The target was a serine hydrolase domain-containing protein from the leotiomyceta group of fungi. Its binding site spanned helices and loops, with aromatic and aliphatic side chains set among charged ones.

Target sequence: MTINSLPRIACFHGGGSSAAIYRIQCEQLAHLLKNDFQLVFFEGPFERSAGPDVLPVFADYAPFKSWFTQDERGERANGSGYDASGNDGVERVWRLMEDEGPGGEWVGAMGFSQGSRVAGGLLLDQQRRDALGIPKKTPIKLLFGVLCNGAGAPMESDVAEYIEKPDESLRRVSLPTLHVHGLKDPFLMLGRQQFQDYYNPNAATLYEVDYHHAMPWARHEAKQLADHIRTIYKNNAKQ

The starting design was a 75-residue minibinder: MTRKEKMSAFIYKLKQYVLRYKTNDFDKFNKLLKDFPVVKELKIDFKEEFKKLLEEFKDYFENKEEIIKEYYNLI

Predicted structure:
Amino acid sequence: MTINSLPRIACFHGGGSSAAIYRIQCEQLAHLLKNDFQLVFFEGPFERSAGPDVLPVFADYAPFKSWFTQDERGERANGSGYDASGNDGVERVWRLMEDEGPGGEWVGAMGFSQGSRVAGGLLLDQQRRDALGIPKKTPIKLLFGVLCNGAGAPMESDVAEYIEKPDESLRRVSLPTLHVHGLKDPFLMLGRQQFQDYYNPNAATLYEVDYHHAMPWARHEAKQLADHIRTIYKNNAKQ
Amino acid sequence: MTRKEKMSAFIYKLKQYVLRYKTNDFDKFNKLLKDFPVVKELKIDFKEEFKKLLEEFKDYFENKEEIIKEYYNLI
Repeated sequence: MTINSLPRIACFHGGGSSAAIYRIQCEQLAHLLKNDFQLVFFEGPFERSAGPDVLPVFADYAPFKSWFTQDERGERANGSGYDASGNDGVERVWRLMEDEGPGGEWVGAMGFSQGSRVAGGLLLDQQRRDALGIPKKTPIKLLFGVLCNGAGAPMESDVAEYIEKPDESLRRVSLPTLHVHGLKDPFLMLGRQQFQDYYNPNAATLYEVDYHHAMPWARHEAKQLADHIRTIYKNNAKQ
Repeated sequence: MTRKEKMSAFIYKLKQYVLRYKTNDFDKFNKLLKDFPVVKELKIDFKEEFKKLLEEFKDYFENKEEIIKEYYNLI
């Protein structure tokens, strides 16, 4: 019996979507990376209505999920990563990754739209715990993040309670990140603001493509994205 | 992926093509078709599924009749 030993990248869908939908949207990228990484798709805990980029194509893929709490109708775009019992959403995701069991090393996190806040949240939580000497409950150590068509701050985690006056090293993600924006995306300016406000420019790389609110699907742009992911991994894997 | 998921992946790419180009530029469309692994993997009555798909999204395509012809030439 052979366990797949390729490095793993945790992948987080957009709001009003699902692991299955994001896997489908990433099929070209996954094909291009099939000899380099395992893309592992996780699903948010909160049911909501379908996101605007999901219909009509994925109408039959209900239920649709969010990483953040919703109102009673499942239509709230923003919310908390904490559940009703006060449990930390970032810790929930670390546990999901560990529960995947043995296999290739976890090396990166990739998120689309709302899911970019999850990827960023994992990186910031790791960075803060390392700086403060507060161990994670899992041995996973991410090397990089990929934030696609994103907006907003990294998902908040319990480690923030130990920080009274965050300096630059605790306020912005300083782990290596790749930011992918669509030049025709109505949310482009929010993505550029995310890049500027929450990510250290010395560690963040920008890749903007002539797309709407979507993962690169055409071979050329998907190939460029795959090359960026390989490069960010290679630059950081032996450090 | 299931056949349903492969067809959903194809429909998604067609939608993104229409949103990106809003045009009947066949050179760009033909390049996209060659980038569709799902088209190359589906070996069964794909023509009927393509017809149904393009009819469902006819309002997204400016030149649906020519796109349909090009797809039949590819399979």

This binder met the target mainly through helix 1, with some help from helix 2. Each trial altered the incumbent, meaning the best design so far, and was compared with it. All structures and outcomes here were computed, and none was tested experimentally.

Trial 1 made the substitution Glu5Met in helix 1, where the glutamate formed a salt bridge with target Arg23 and lay against Ile24. The variant was a poorer predicted binder and was set aside. It could not be placed reliably on the target, but the likely cost was the charge pair, which neutral methionine cannot form.

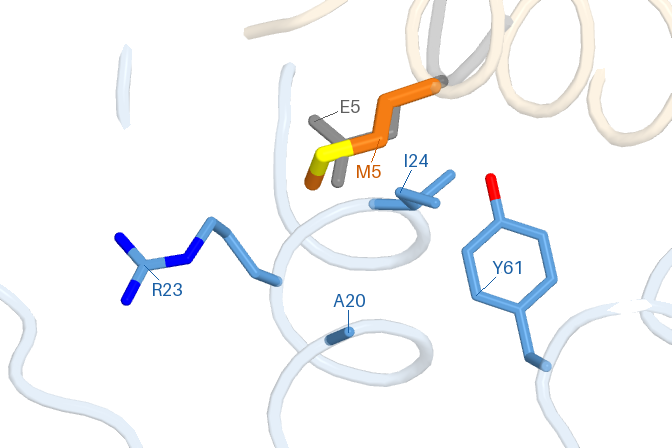
Glu5Met beside target Arg23, Ile24 and Tyr61, with the old side chain in gray, the new one in orange and target residues in blue. Each close-up shows one of several predicted models, with close polar atoms joined by dashes; the text goes by what most predictions agree on, which may be fewer bonds.

Trial 2, Gln16Val, replaced a helix 1 glutamine that rested on target Ala214 and Trp217. Predicted binding was greatly reduced, and glutamine stayed. No dependable binding geometry emerged. Valine is shorter, lacks hydrogen-bonding groups and branches close to the backbone, so it may have both reached the target less well and strained the helix.

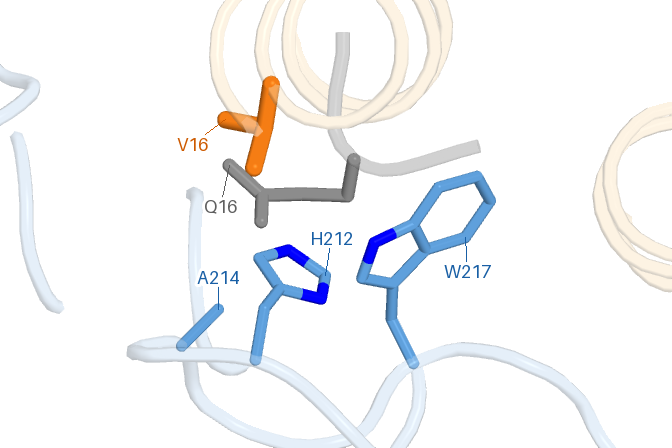
Gln16Val with target His212, Ala214 and Trp217.

In trial 3, Asp35Tyr changed a helix 2 residue in contact with target Arg219. This variant was predicted to bind worse and was dropped. Its position on the target was uncertain, though a small acid plausibly suited the positive arginine better than a bulky, uncharged ring.

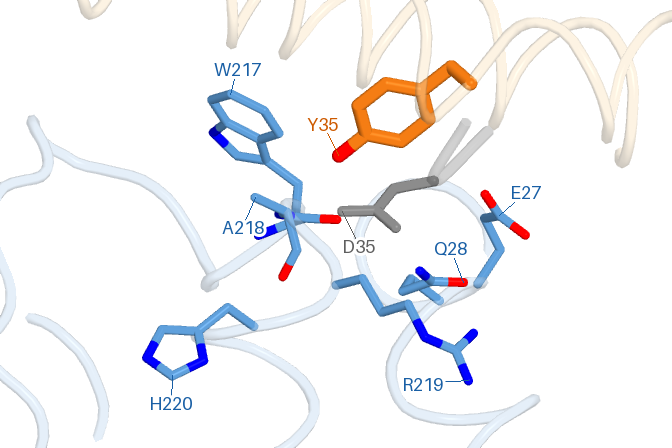
Asp35Tyr, overlaid on the earlier design's pose, near target Gln28, Trp217 and Arg219.

Trial 4 returned to the glutamate that touched target Arg23 and Ile24, this time with Glu5Arg. The substitution was predicted to be strongly deleterious and was not kept. The modelled complex was unreliable, but the series fitted simple electrostatics: beside a target arginine, the negative residue ranked first, the neutral one lower and the positive one far lower.

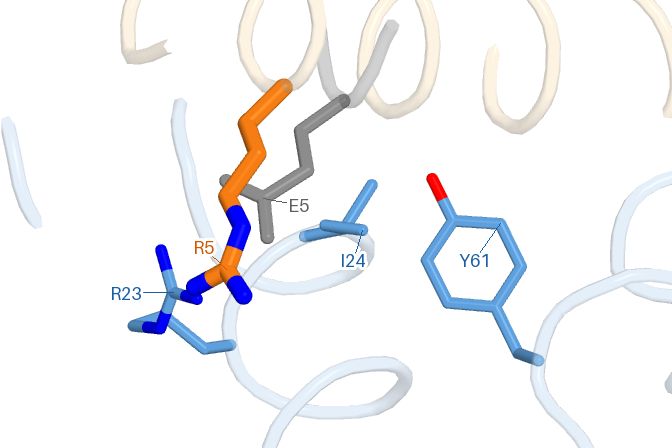
Glu5Arg, overlaid on the earlier design's pose, with target Arg23, Ile24 and Tyr61.

Trial 5 introduced Ala9Lys in helix 1, where alanine only grazed target Ile24 and Glu27. The result was a much poorer predicted binder, so alanine remained. There was no trustworthy placement to inspect. Although lysine might in principle pair with Glu27, the space may have been too tight for a long, charged side chain.

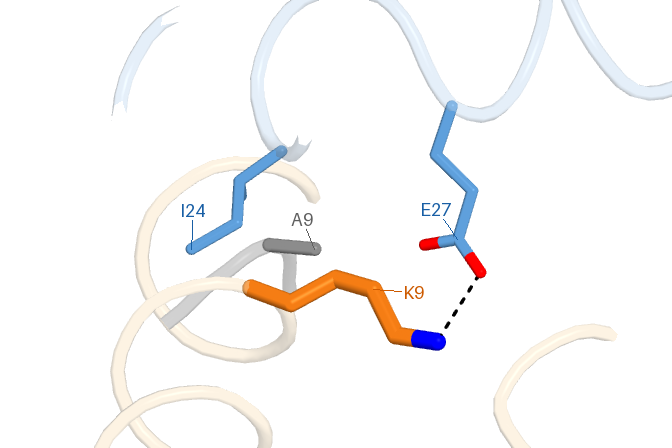
Ala9Lys next to target Ile24 and Glu27.

In trial 6, Leu19Phe enlarged a helix 1 side chain lying against target His212. The variant was predicted to bind more weakly and was discarded. Its contacts could not be assigned with confidence. Both residues are hydrophobic, which suggested a problem of shape, with the rigid ring fitting less well than leucine.

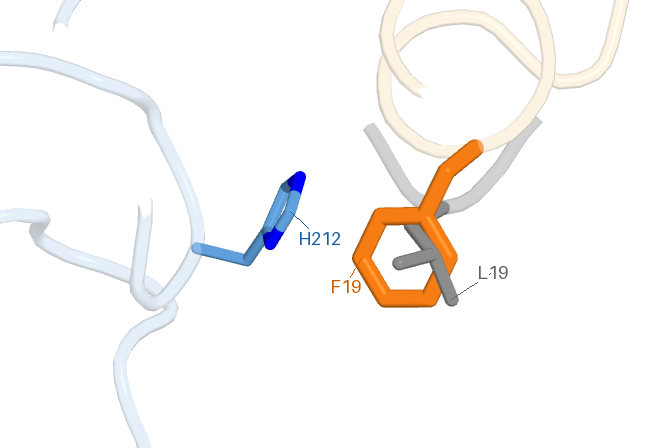
Leu19Phe beside target His212.

Trial 7, Tyr12Ser, exchanged the helix 1 tyrosine that sat against target Gln25 and Phe58. Predicted binding was reduced, and the incumbent stood. The bound arrangement was uncertain, but serine was probably too small to cover the surface that the aromatic ring had buried.

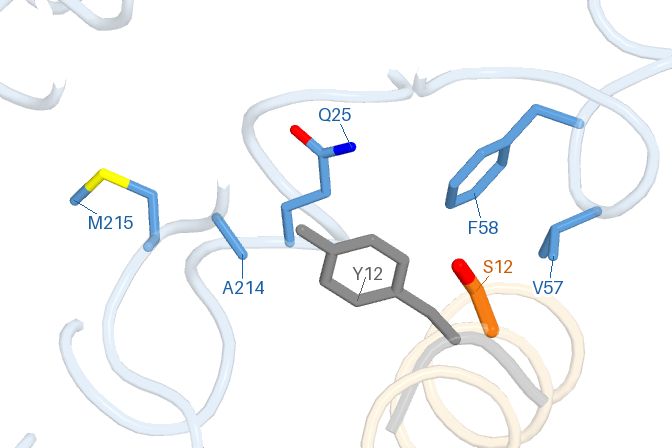
Tyr12Ser, overlaid on the earlier design's pose, among target Gln25, Val57, Phe58 and Met215.

Trial 8 made Tyr17Glu at a helix 1 position that leaned on target Trp217. It was predicted to be deleterious, and tyrosine was retained. The variant found no well-defined position. Trading an aromatic neighbour for a carboxylate, which prefers water, may have been costly beside the largely nonpolar tryptophan.

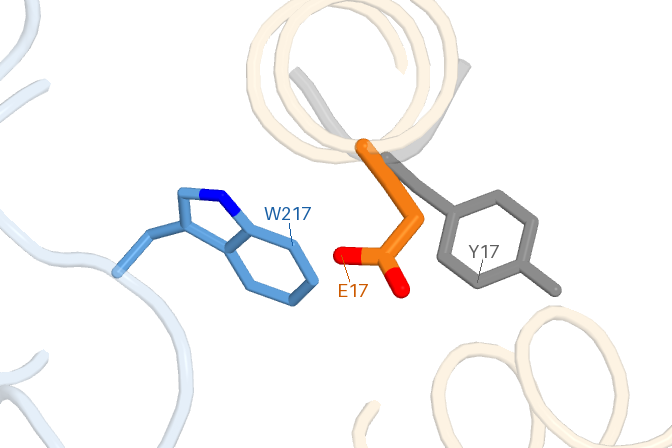
Tyr17Glu beside target Trp217.

Trial 9 was Arg20Ile, also in helix 1. The arginine formed a salt bridge with target Glu221, lay against Tyr211 and hydrogen-bonded to the backbone of Asp210, while its own backbone bonded to target Lys184. The variant was predicted to bind far worse, leaving the starting design as the incumbent. No reliable complex was obtained, possibly because an isoleucine side chain offered nothing to this cluster of polar groups.

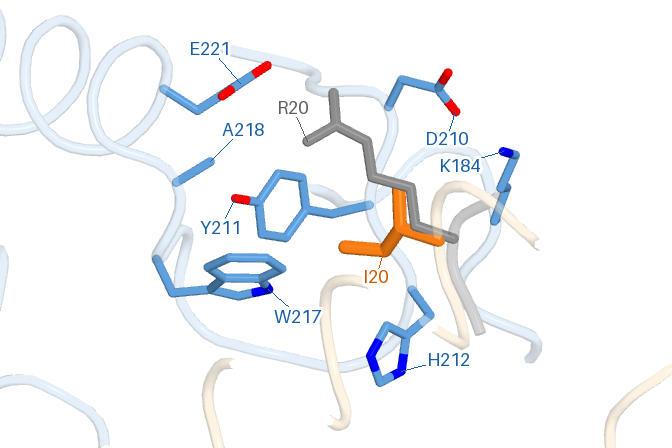
Arg20Ile among target Lys184, Asp210, Tyr211 and Glu221.

Trial 10 moved to helix 4 with Leu74Phe, replacing a leucine that had no consistent contact with the target. Predicted binding was greatly improved, and the variant became the incumbent. Phe74 nestled against target Gly15, Gly16, Arg48, Ala50, Gly51 and Pro52, and formed a hydrogen bond between its backbone and that of Gly15. Binder Ile68 also reached target Pro186 and Phe187, and binder Lys15 reached Val57, while binder Lys13 stopped packing against Glu27. Glycine-rich loops expose flat stretches of backbone, which probably suited the ring and helped anchor helix 4.

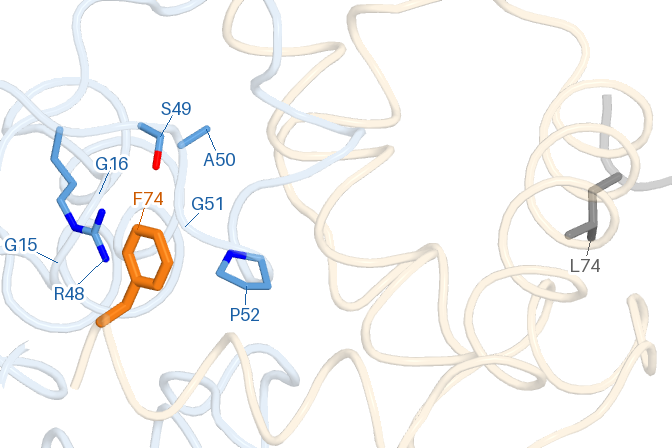
Leu74Phe, with the old binder overlaid on the new pose, among target Gly15, Gly16 and Arg48 through Pro52.

In trial 11, Lys13Leu replaced the helix 1 lysine that still formed a salt bridge with target Glu27 and touched Trp217. This was a far better predicted binder and was carried forward. Leucine itself only brushed Trp217. Binder Met1 gained contact with target Ile24 and binder Arg20 gained a hydrogen bond to Tyr211, while binder Gln16 and Tyr17 lost contact with Ala214 and Trp217, respectively. These shifts did not readily explain so large a gain. Perhaps holding a charge beside the tryptophan had cost more than the salt bridge repaid.

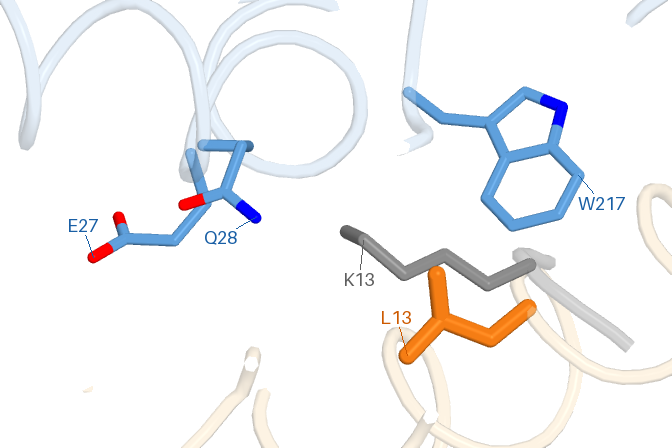
Lys13Leu with target Glu27, Gln28 and Trp217.

Trial 12, Ile75Trp, altered the binder's C-terminal residue, which touched target Ala151 and Phe187 and hydrogen-bonded through its backbone to target Arg76. Predicted binding was essentially unchanged, so isoleucine stayed. Tryptophan made no lasting contact with the target, suggesting that the interactions of this terminal position contributed little.

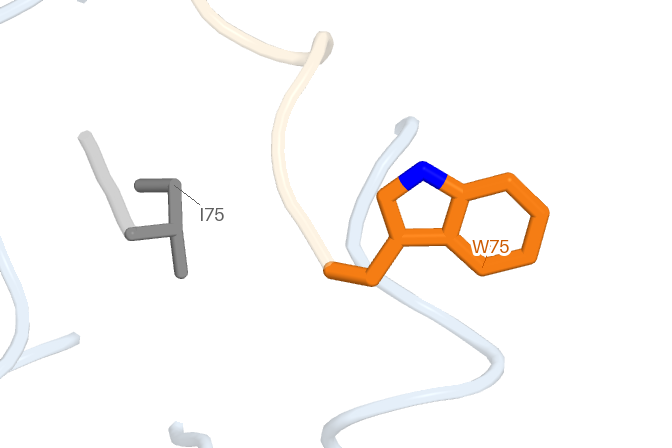
Ile75Trp, with the old binder overlaid on the new pose and no target residue near enough to draw.

Trial 13 made Leu13Val, shortening the side chain that lightly touched target Trp217. The substitution was predicted to be neutral and was not adopted. Valine packed against Trp217, while binder Lys4 lost a salt bridge to target Asp60 and binder Arg20 lost its bond to the Asp210 backbone. Nonpolar character seemed to matter more here than exact shape.

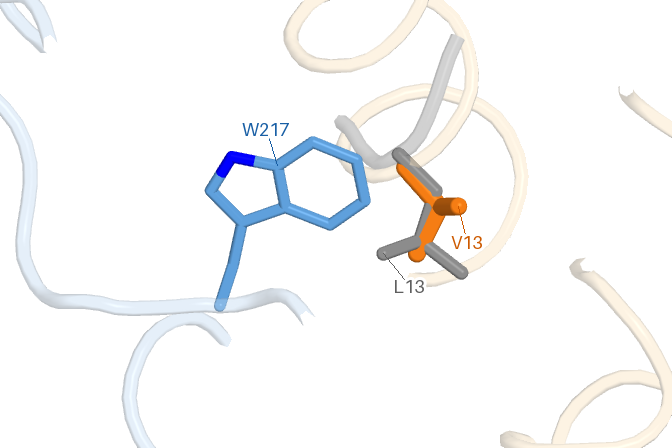
Leu13Val beside target Trp217.

In trial 14, Phe36Val changed a binder loop residue resting on target Gln28 and Trp217. The variant was predicted to bind more weakly, and phenylalanine was kept. Valine scarcely reached either partner. Binder Tyr21 also lost contact with Trp217, and binder Arg20 lost its hydrogen bond to target Tyr211. The larger ring probably filled space that supported the surrounding interface.

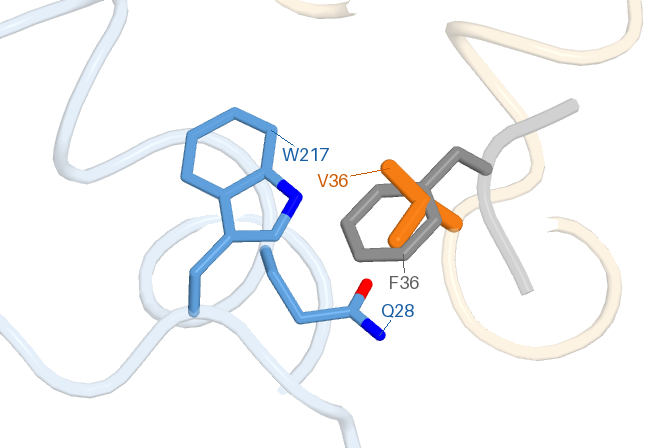
Phe36Val with target Gln28 and Trp217.

Trial 15 introduced Arg20Asn. In this incumbent, the arginine hydrogen-bonded to target Tyr211 and the Asp210 backbone, lay against Tyr211 and Trp217, and paired with Glu221. Predicted binding was about the same, and arginine remained. Asparagine lost the salt bridge but bonded to the backbones of target Asp210 and His212, touched Tyr211, and bonded through its own backbone to Lys184. Set beside the isoleucine result, obtained in an earlier design, this suggested that hydrogen bonding mattered more than positive charge.

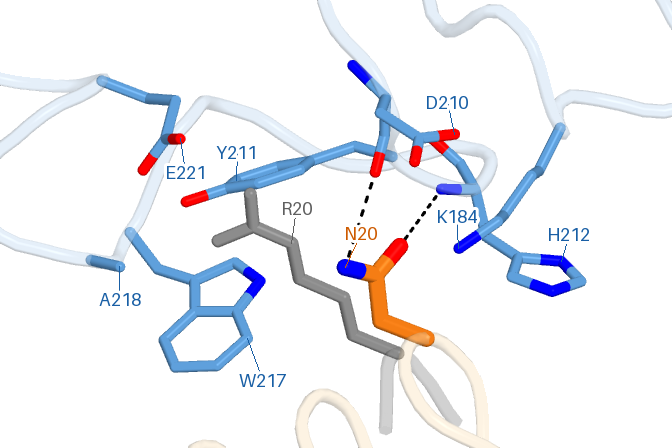
Arg20Asn among target Lys184, Asp210, Tyr211, His212 and Glu221.

Trial 16, Lys64Tyr, replaced a helix 4 lysine that lacked any stable contact with the target. The variant was predicted to bind more tightly and took over as the incumbent. Tyr64 settled against target Pro186 and His212. Binder Ile68 gained contact with target Pro52, while binder Tyr71 drew away from Phe187. Aromatic rings pack well with proline and histidine, so the gain probably came from burying more of that surface.

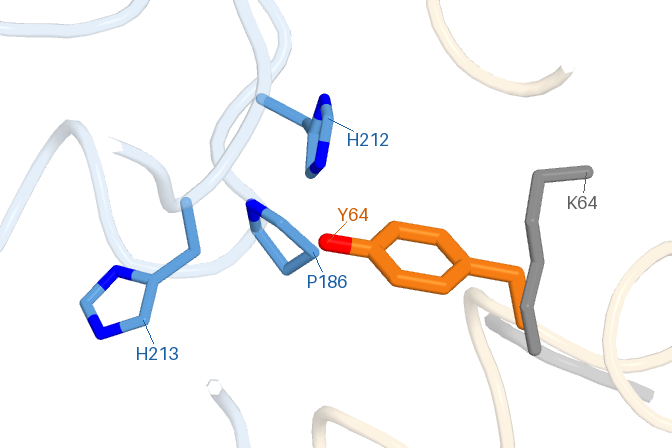
Lys64Tyr near target Pro186, His212 and His213.

In trial 17, Tyr71Lys exchanged a helix 4 ring lying over target Gly51 and Pro52. It was predicted to be neutral, and the incumbent was retained. Lysine kept both contacts and added a hydrogen bond to the backbone of target Ala50. Binder Lys15 and Gln16 gained polar interactions with target Asp53, and binder Lys4 touched Asp60. In exchange, binder Met1 left Ile24, and hydrogen bonds to target Leu55 and Lys184 disappeared. The gains and losses apparently balanced, with lysine's hydrocarbon stem standing in for the ring.

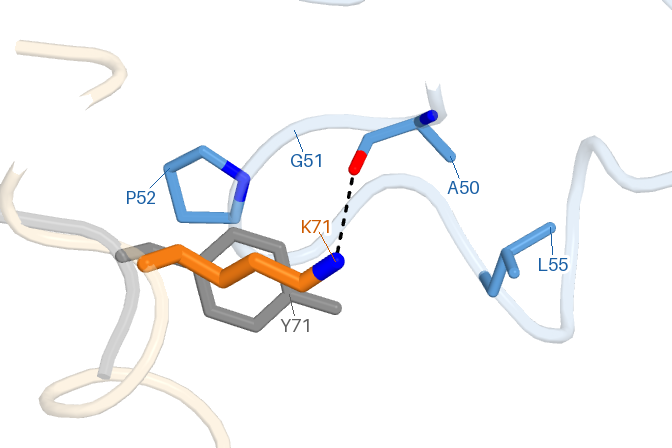
Tyr71Lys with target Ala50, Gly51, Pro52 and Leu55.

Trial 18 made Leu13Asn at the helix 1 position skimming target Trp217. Predicted binding was sharply reduced, and leucine stayed. Asparagine did contact Trp217, but the binder shifted. Its Tyr17 and Leu33 met Trp217 and its Pro37 met target His31, while its Met1 left Ile24 and its Arg20 lost contacts with Lys184 and Trp217. Since leucine and valine both outranked lysine and asparagine, the likely difficulty was a polar group in a nonpolar setting.

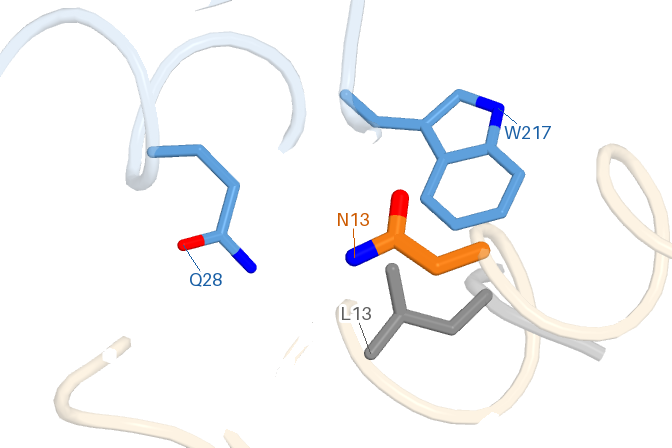
Leu13Asn beside target Gln28 and Trp217.

The best design overall combined Lys13Leu, Lys64Tyr and Leu74Phe. It was a far better predicted binder than the start, and its interface was modelled with confidence.

Final sequence: MTRKEKMSAFIYLLKQYVLRYKTNDFDKFNKLLKDFPVVKELKIDFKEEFKKLLEEFKDYFENYEEIIKEYYNFI

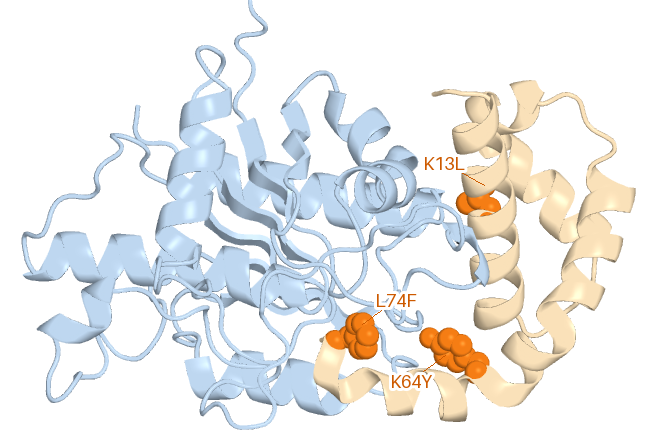
The final complex, with the target in pale blue, the binder in pale orange and the side chains that differ from the start as orange spheres.

Against this target, the predictions favored a binder that engaged through both helix 1 and helix 4. On helix 4, they favored phenylalanine at position 74 against the target's glycine-rich loops and tyrosine at 64 against target Pro186 and His212, while positions 71 and 75 tolerated the substitutions tried. Around target Trp217, they favored an aliphatic residue at binder position 13 and a large ring at 36. Position 20 was best served by a hydrogen-bonding side chain, either arginine or asparagine.

In the starting design, the predictions also preferred acids at binder positions 5 and 35, a small residue at 9, tyrosines at 12 and 17, glutamine at 16 and leucine at 19, although the structural reasons were less certain. The choices they disfavored were a positive charge facing target Arg23, a polar or charged residue at 13, isoleucine at 20, added bulk at 9 or 19, and small replacements for the rings at 12 and 36.